Binder replacements against a LytR/AlgR family response regulator

The target is a LytR/AlgR family response regulator transcription factor from uncultured Ruminococcus sp.

Target sequence, possibly a single domain: MKVLICDDDKYIADEIQSKLTEFTDKHKIYFDIDVFYNGVAPMKSDASYDMAFIDIEMPQVNGLTLAAHLKAFNPNIIIFIITSHESYLDDAMDLDVFRYLSKPIDNDRFFRALNTAINYFHSNT

Starting minibinder: MSEETRRRIIRIIRNIARDFKRLGLPVTPEVKRQMQLLLLFLFPDADPDEVMELINEVVAEVEAEN

Here is the predicted structure of the unmutated complex.
């Protein structure tokens, strides 16, 4: 499973990578992870990803720009949008290919959302 | 849709279109379709056809900027 992590906060990017590695150890699912600390390089890449964790609030390239770009390459990509603005997104539609993760990232919410995304991925591949 | 929601949608489209332009990347029909889906995810009460009309208008506006 090829995964993109894009967040200008290196602590958050490292935290997501660590949680994916923990999941790998428990569930025998391999993640091939590319980590970027800004959206410029992945916007210029034609690499295809199965899953992405994207911070909305990045300098230089808006996270929503990167999300639209990645989905144009793979419409079935599962995108986790990371935000500190949880309140007006509480009732955001639970599309199978879009997920929200609020900052700070709650461990239980992360693994539940990841499990759901992986089940969706296996059902559609 | 509410006028506040319409303004928020326009701002998001404009920001996305300006990013593509600054990077020298085209806003293709497929990118526009994915923008529409993303905006409906963020604003579930928005009308899909109205969102696409806004995408086309704002993208054209940004592409015409000097």

All structures and all shifts in binding, up or down, were computed, and none was checked by experiment.

Candidate 1. The binder replacements p.Leu23Phe (helix 1) and p.Glu30Gln (helix 2) together ranked far worse than the start. Leu23 had rested against target Met43, and Glu30 against target Ala72. The candidate could not be docked reliably; the bulkier ring may have crowded its site, but neither replacement was isolated.

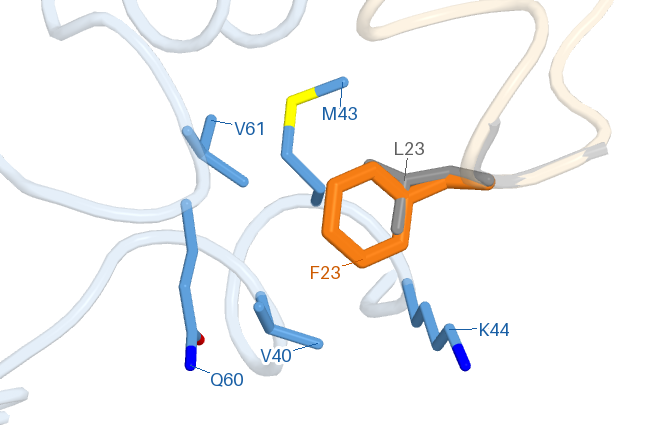
Binder p.Leu23Phe overlaid on the earlier pose near target Met43, with the old side chain gray, the new one orange and target residues blue. These views use one predicted model apiece and draw its polar contacts as dashes; the text goes by what most predictions agree on, which may be fewer bonds.

Candidate 2. Combining p.Leu38Val and p.Leu40Thr in helix 2 gave a large predicted loss. Binder Leu38 had lain against target Leu64 and Phe98, whereas Leu40 had no lasting contact. No dependable pose emerged. Valine may be too short for that hydrophobic patch, though threonine, which suits helices less than leucine, could also have contributed.

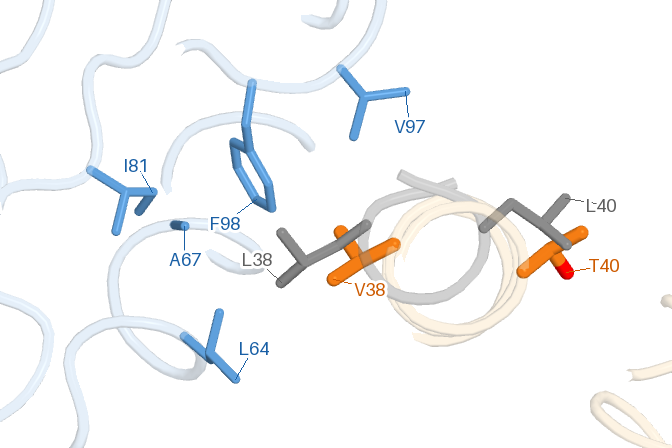
Binder p.Leu38Val and p.Leu40Thr, with target Leu64, Ile81 and Phe98.

Candidate 3. In helix 1, p.Asp19Glu was computed to be strongly unfavorable. Binder Asp19 had hydrogen-bonded to target Thr65 and the backbone of Asn62. Glutamate keeps the charge but adds a methylene, and the pose became uncertain, suggesting that side-chain length mattered here.

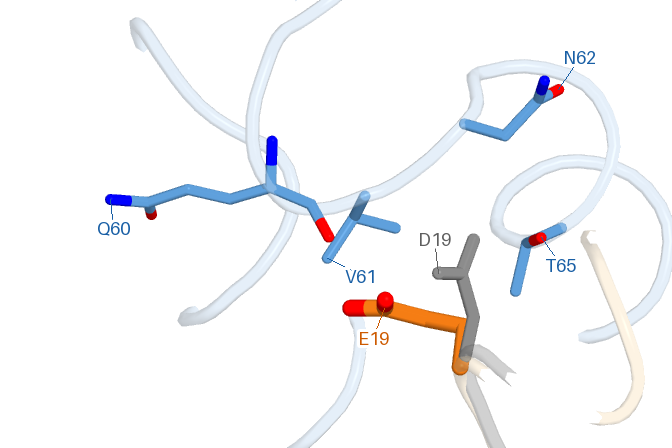
Binder p.Asp19Glu overlaid on the earlier pose beside target Asn62 and Thr65.

Candidate 4. With p.Arg8Lys in helix 1, the ranking was essentially unchanged and the start remained the running best. Binder Arg8 had only grazed target Tyr88, and lysine found no stable partner, so little was at stake. Elsewhere, binder Pro44 met target Met93.

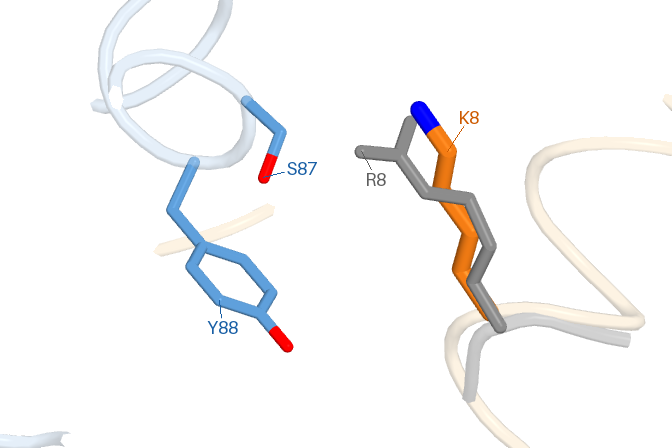
Binder p.Arg8Lys near target Ser87 and Tyr88.

Candidate 5. The helix 1 replacement p.Ile16Met ranked better and became the running best. Both side chains sat against target Leu64 and Thr65, while binder Gln34 newly reached target Ala68. Methionine, unbranched and flexible, may have fitted the same surface more comfortably.

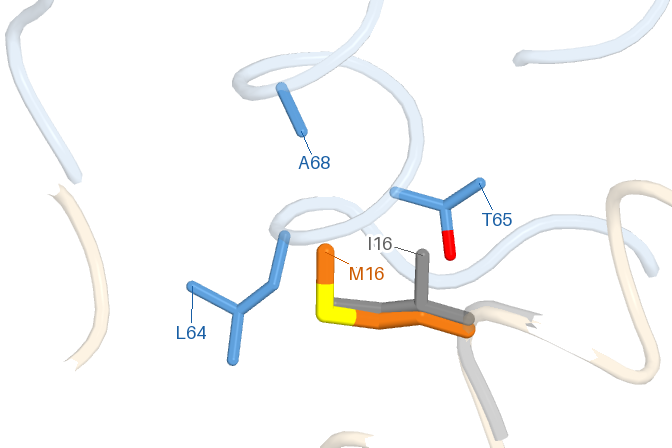
Binder p.Ile16Met with target Leu64, Thr65 and Ala68.

Candidate 6. Tried on the Met16 background, p.Asp19Glu produced a large predicted loss. Binder Asp19 had again bonded to target Asn62 and Thr65, and again the longer acid could not be placed with confidence. Methionine a turn away did not rescue it.

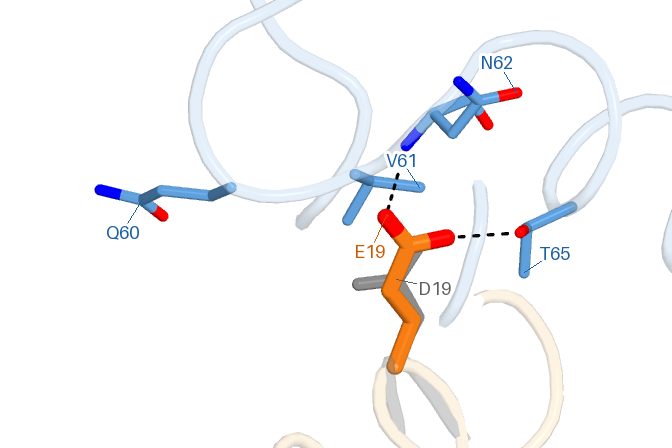
Binder p.Asp19Glu near target Val61, Asn62 and Thr65.

Candidate 7. The loop replacement p.Ala46Pro was computed to be neutral and was not kept. Neither residue made lasting contact with the target, and the binder's loop apparently tolerated proline's restricted backbone.

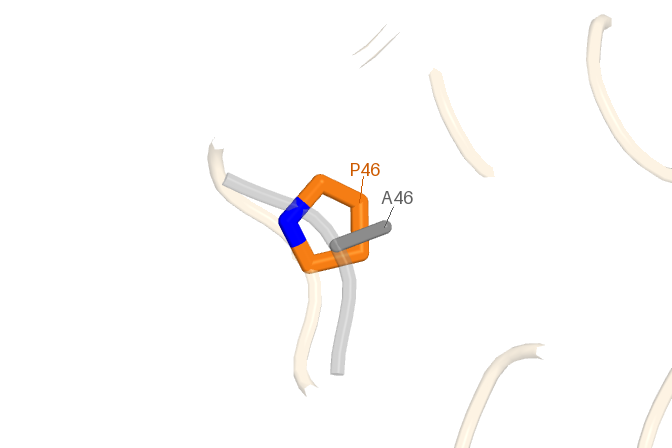
Binder p.Ala46Pro, with no target residue near enough to draw.

Candidate 8. Together, p.Asn15Met and p.Phe20Tyr in helix 1 gave a predicted gain, and both entered the running best. Binder Asn15 had merely brushed target Thr65, whereas methionine lay against Asn62 and Leu64. Binder Tyr20 kept the ring's contacts with target Met43, Thr65 and His69 and added a hydrogen bond to His69. The extra nonpolar cover, the new hydroxyl or both could explain the gain.

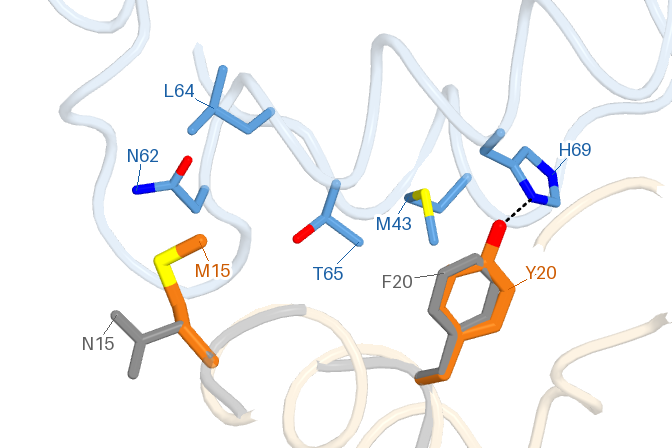
Binder p.Asn15Met and p.Phe20Tyr with target Met43, Asn62, Leu64, Thr65 and His69.

Candidate 9. Reversing a helix 2 charge with p.Glu30Arg left the ranking about level, so Glu30 stayed. The glutamate had leaned on target Ala72, which arginine scarcely reached. Neither that contact nor the negative charge seemed important.

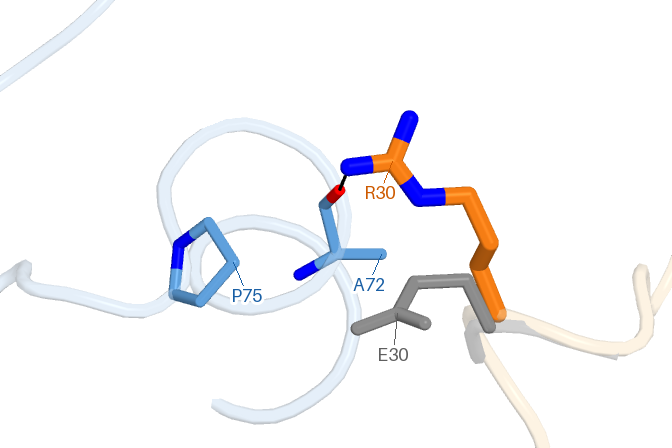
Binder p.Glu30Arg near target Ala72 and Pro75.

Candidate 10. Pairing p.Arg8Lys with p.Gln34Gly (helix 2) brought no clear predicted change, and neither was kept. Position 8 lost its faint touch on target Ser87 and Tyr88. Glycine gave up most of binder Gln34's packing against target Ala68, Lys71 and Ala72, and binder Phe41 left target Tyr100. New contacts may have compensated: binder Ile12, Leu37 and Pro44 met target Tyr88, Lys71 and Met93, respectively.

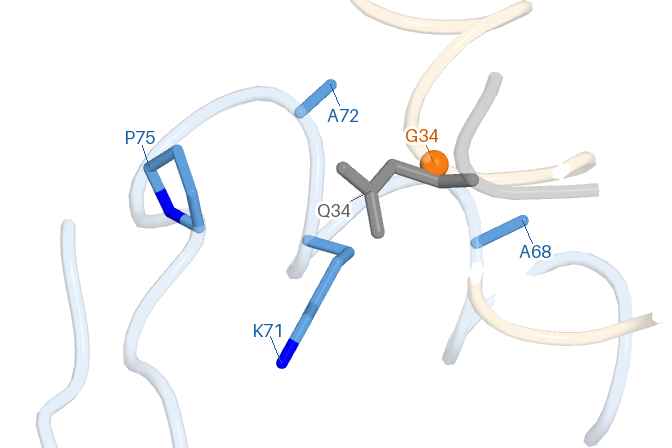
Binder p.Gln34Gly with target Ala68, Lys71 and Ala72.

Candidate 11. The combination of p.Asp19Glu and p.Leu42Phe (helix 2) ranked worse than the running best. Binder Glu19 retained the hydrogen bonds to target Asn62 and Thr65, and Phe42 extended leucine's contact with target Leu64 to Leu89 and Tyr100. These contacts did not explain the loss. Glutamate could evidently form the bonds, perhaps with strain, but its effect was not separated from phenylalanine's.

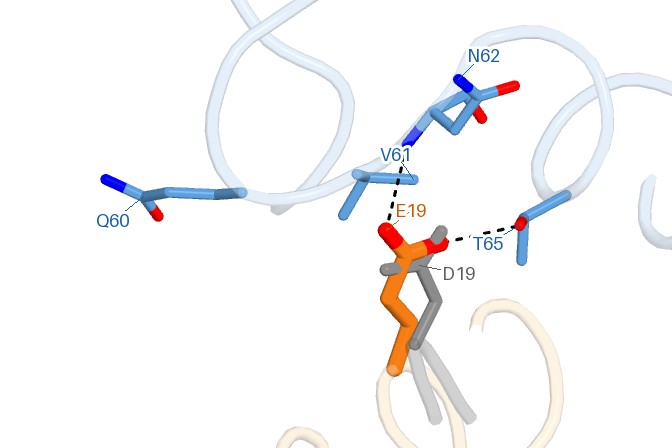
Binder p.Asp19Glu with target Gln60, Val61, Asn62 and Thr65.

Candidate 12. On its own, p.Asp19Ser was computed to be highly unfavorable. Serine lost the hydrogen bonds to target Asn62 and Thr65 and only skimmed Gln60, Val61 and Thr65. Taken with the glutamate results, this suggested that the site preferred a carboxylate at aspartate's reach.

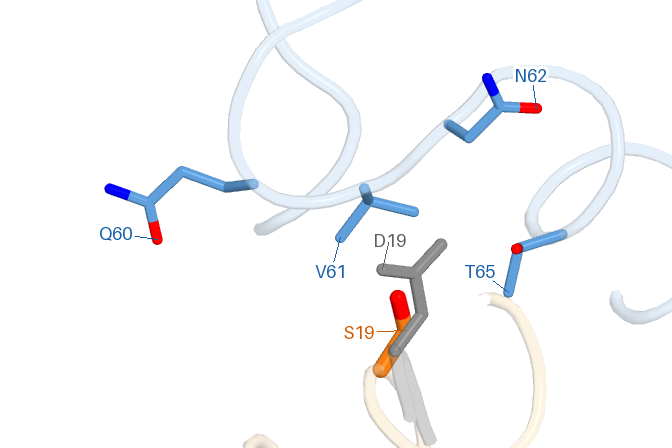
Binder p.Asp19Ser near target Gln60, Val61, Asn62 and Thr65.

Candidate 13. Applied alone to the running best, p.Arg8Lys ranked about the same and was set aside. A glancing contact with target Ser87 and Tyr88 gave way to one with Asp90, and binder Phe41 lost target Tyr100. Either basic side chain seemed adequate at this edge.

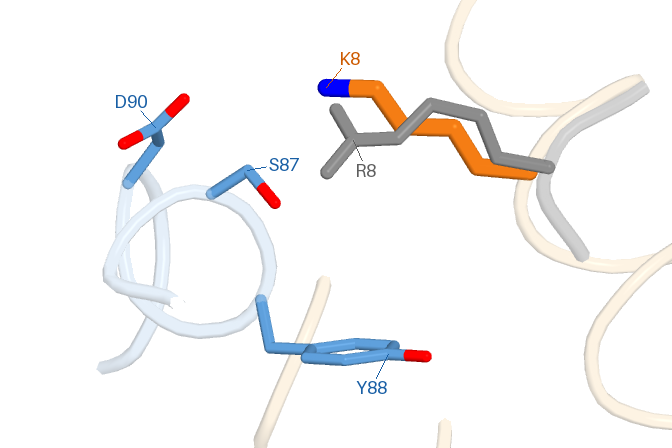
Binder p.Arg8Lys near target Ser87, Tyr88 and Asp90.

Candidate 14. A predicted loss followed p.Met15Ser with p.Met16Ile. Binder Ser15 hydrogen-bonded to target Asn62 but gave up methionine's packing there and on Leu64, while Ile16 still touched target Leu64 and Thr65. The new bond apparently did not repay removing both methionines; since the pair also undid the gain of candidate 5, serine's share was unclear.

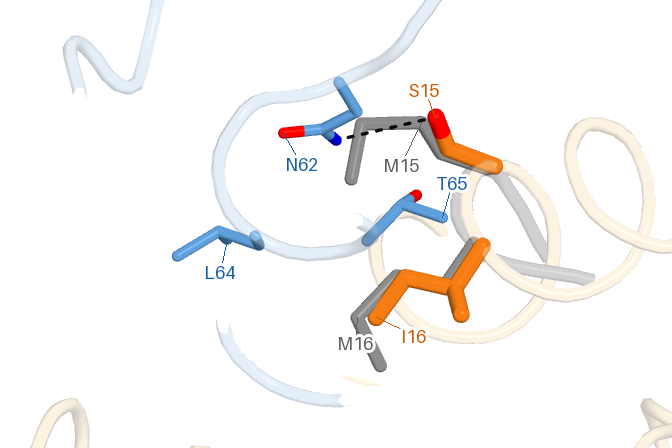
Binder p.Met15Ser and p.Met16Ile with target Asn62, Leu64 and Thr65.

Candidate 15. In helix 2, p.Phe41Glu was computed to be roughly neutral and was not adopted. The ring had contacted target Ile81, Ala92, Met93, Leu95, Phe98, Arg99 and Tyr100; glutamate touched only Val97. Binder Leu42 also moved from target Leu64 to Leu89. The contacts did not explain why losing so much hydrophobic packing cost so little.

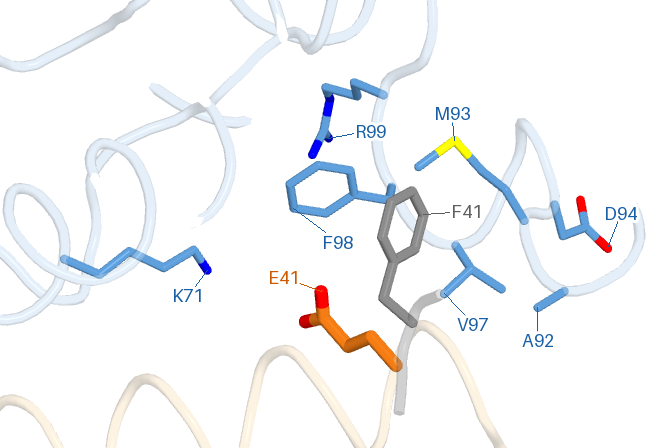
Binder p.Phe41Glu with target Met93, Val97, Phe98 and Arg99.

Candidate 16. With p.Gln34Asp and p.Phe41His, the candidate ranked far worse. No trustworthy pose remained to show what became of binder Gln34's contacts around target Ala68 or Phe41's around target Phe98. Both positions had tolerated drastic changes, so the particular new side chains, or their combination, were probably responsible.

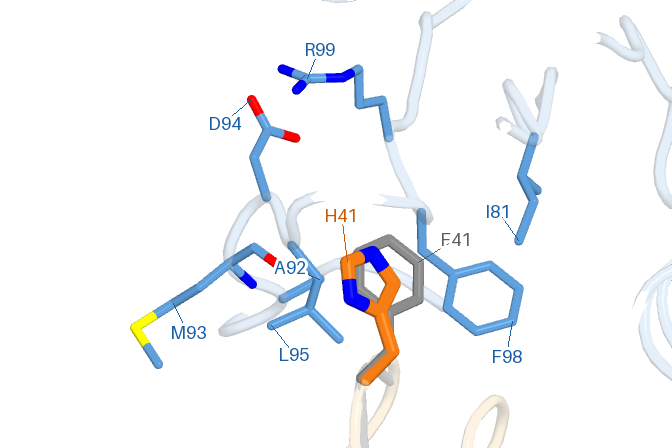
Binder p.Phe41His overlaid on the earlier pose among target Ile81, Met93, Leu95 and Phe98.

Candidate 17. The pair p.Leu23Ile and p.Gln34Asp led to a large predicted loss. The pose shifted: binder Ile23 kept target Met43 but traded Val40 and Lys44 for Val61, and Asp34 retained only target Ala72. Binder Tyr20 lost target His69 and Glu30 lost Ala72. New contacts, including a salt bridge from binder Arg11 to target Asp91, did not compensate. Aspartate may sit poorly beside the target's alanines, but it was never tested alone.

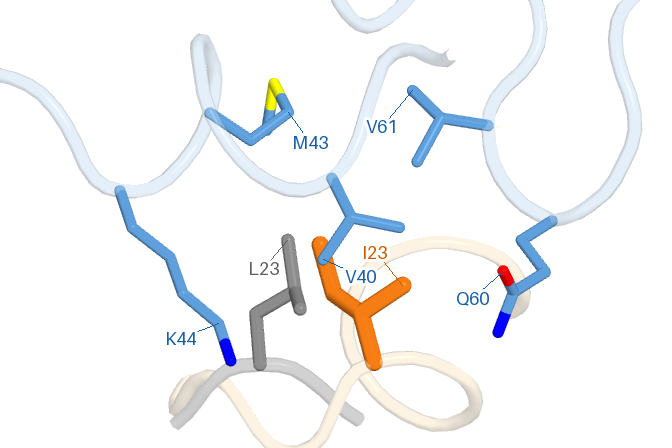
Binder p.Leu23Ile with target Val40, Met43, Lys44 and Val61.

The overall best was candidate 8, carrying p.Asn15Met, p.Ile16Met and p.Phe20Tyr. It ranked far better than the start and had a confidently modelled interface.

Final sequence: MSEETRRRIIRIIRMMARDYKRLGLPVTPEVKRQMQLLLLFLFPDADPDEVMELINEVVAEVEAEN

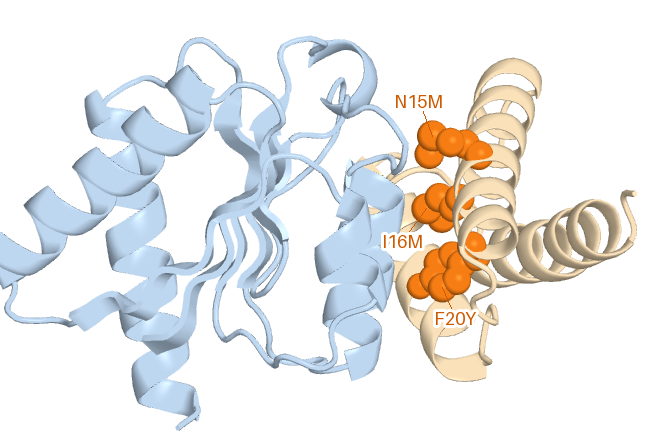
The final complex, with the target pale blue, the binder pale orange and side chains differing from the start as orange spheres.

The predictions favored a binder that covered target Leu64 with nonpolar side chains, here Ile12, Met15, Met16, Leu38 and Leu42, and anchored Asp19 to target Thr65 and the Asn62 backbone. Methionine was preferred to isoleucine at binder position 16. Met15 and Tyr20, the latter hydrogen-bonding to target His69, were favored as a pair. Leucine remained the best-supported choice at binder position 23, against target Met43, and at 38 and 42, although each was changed only in combination.

Binder positions 8, 30 and 46 tolerated the replacements tried, and Phe41 appeared dispensable despite its broad contact. The predictions argued most clearly against lengthening or shortening Asp19 and, less certainly, against aspartate at 34 or histidine at 41.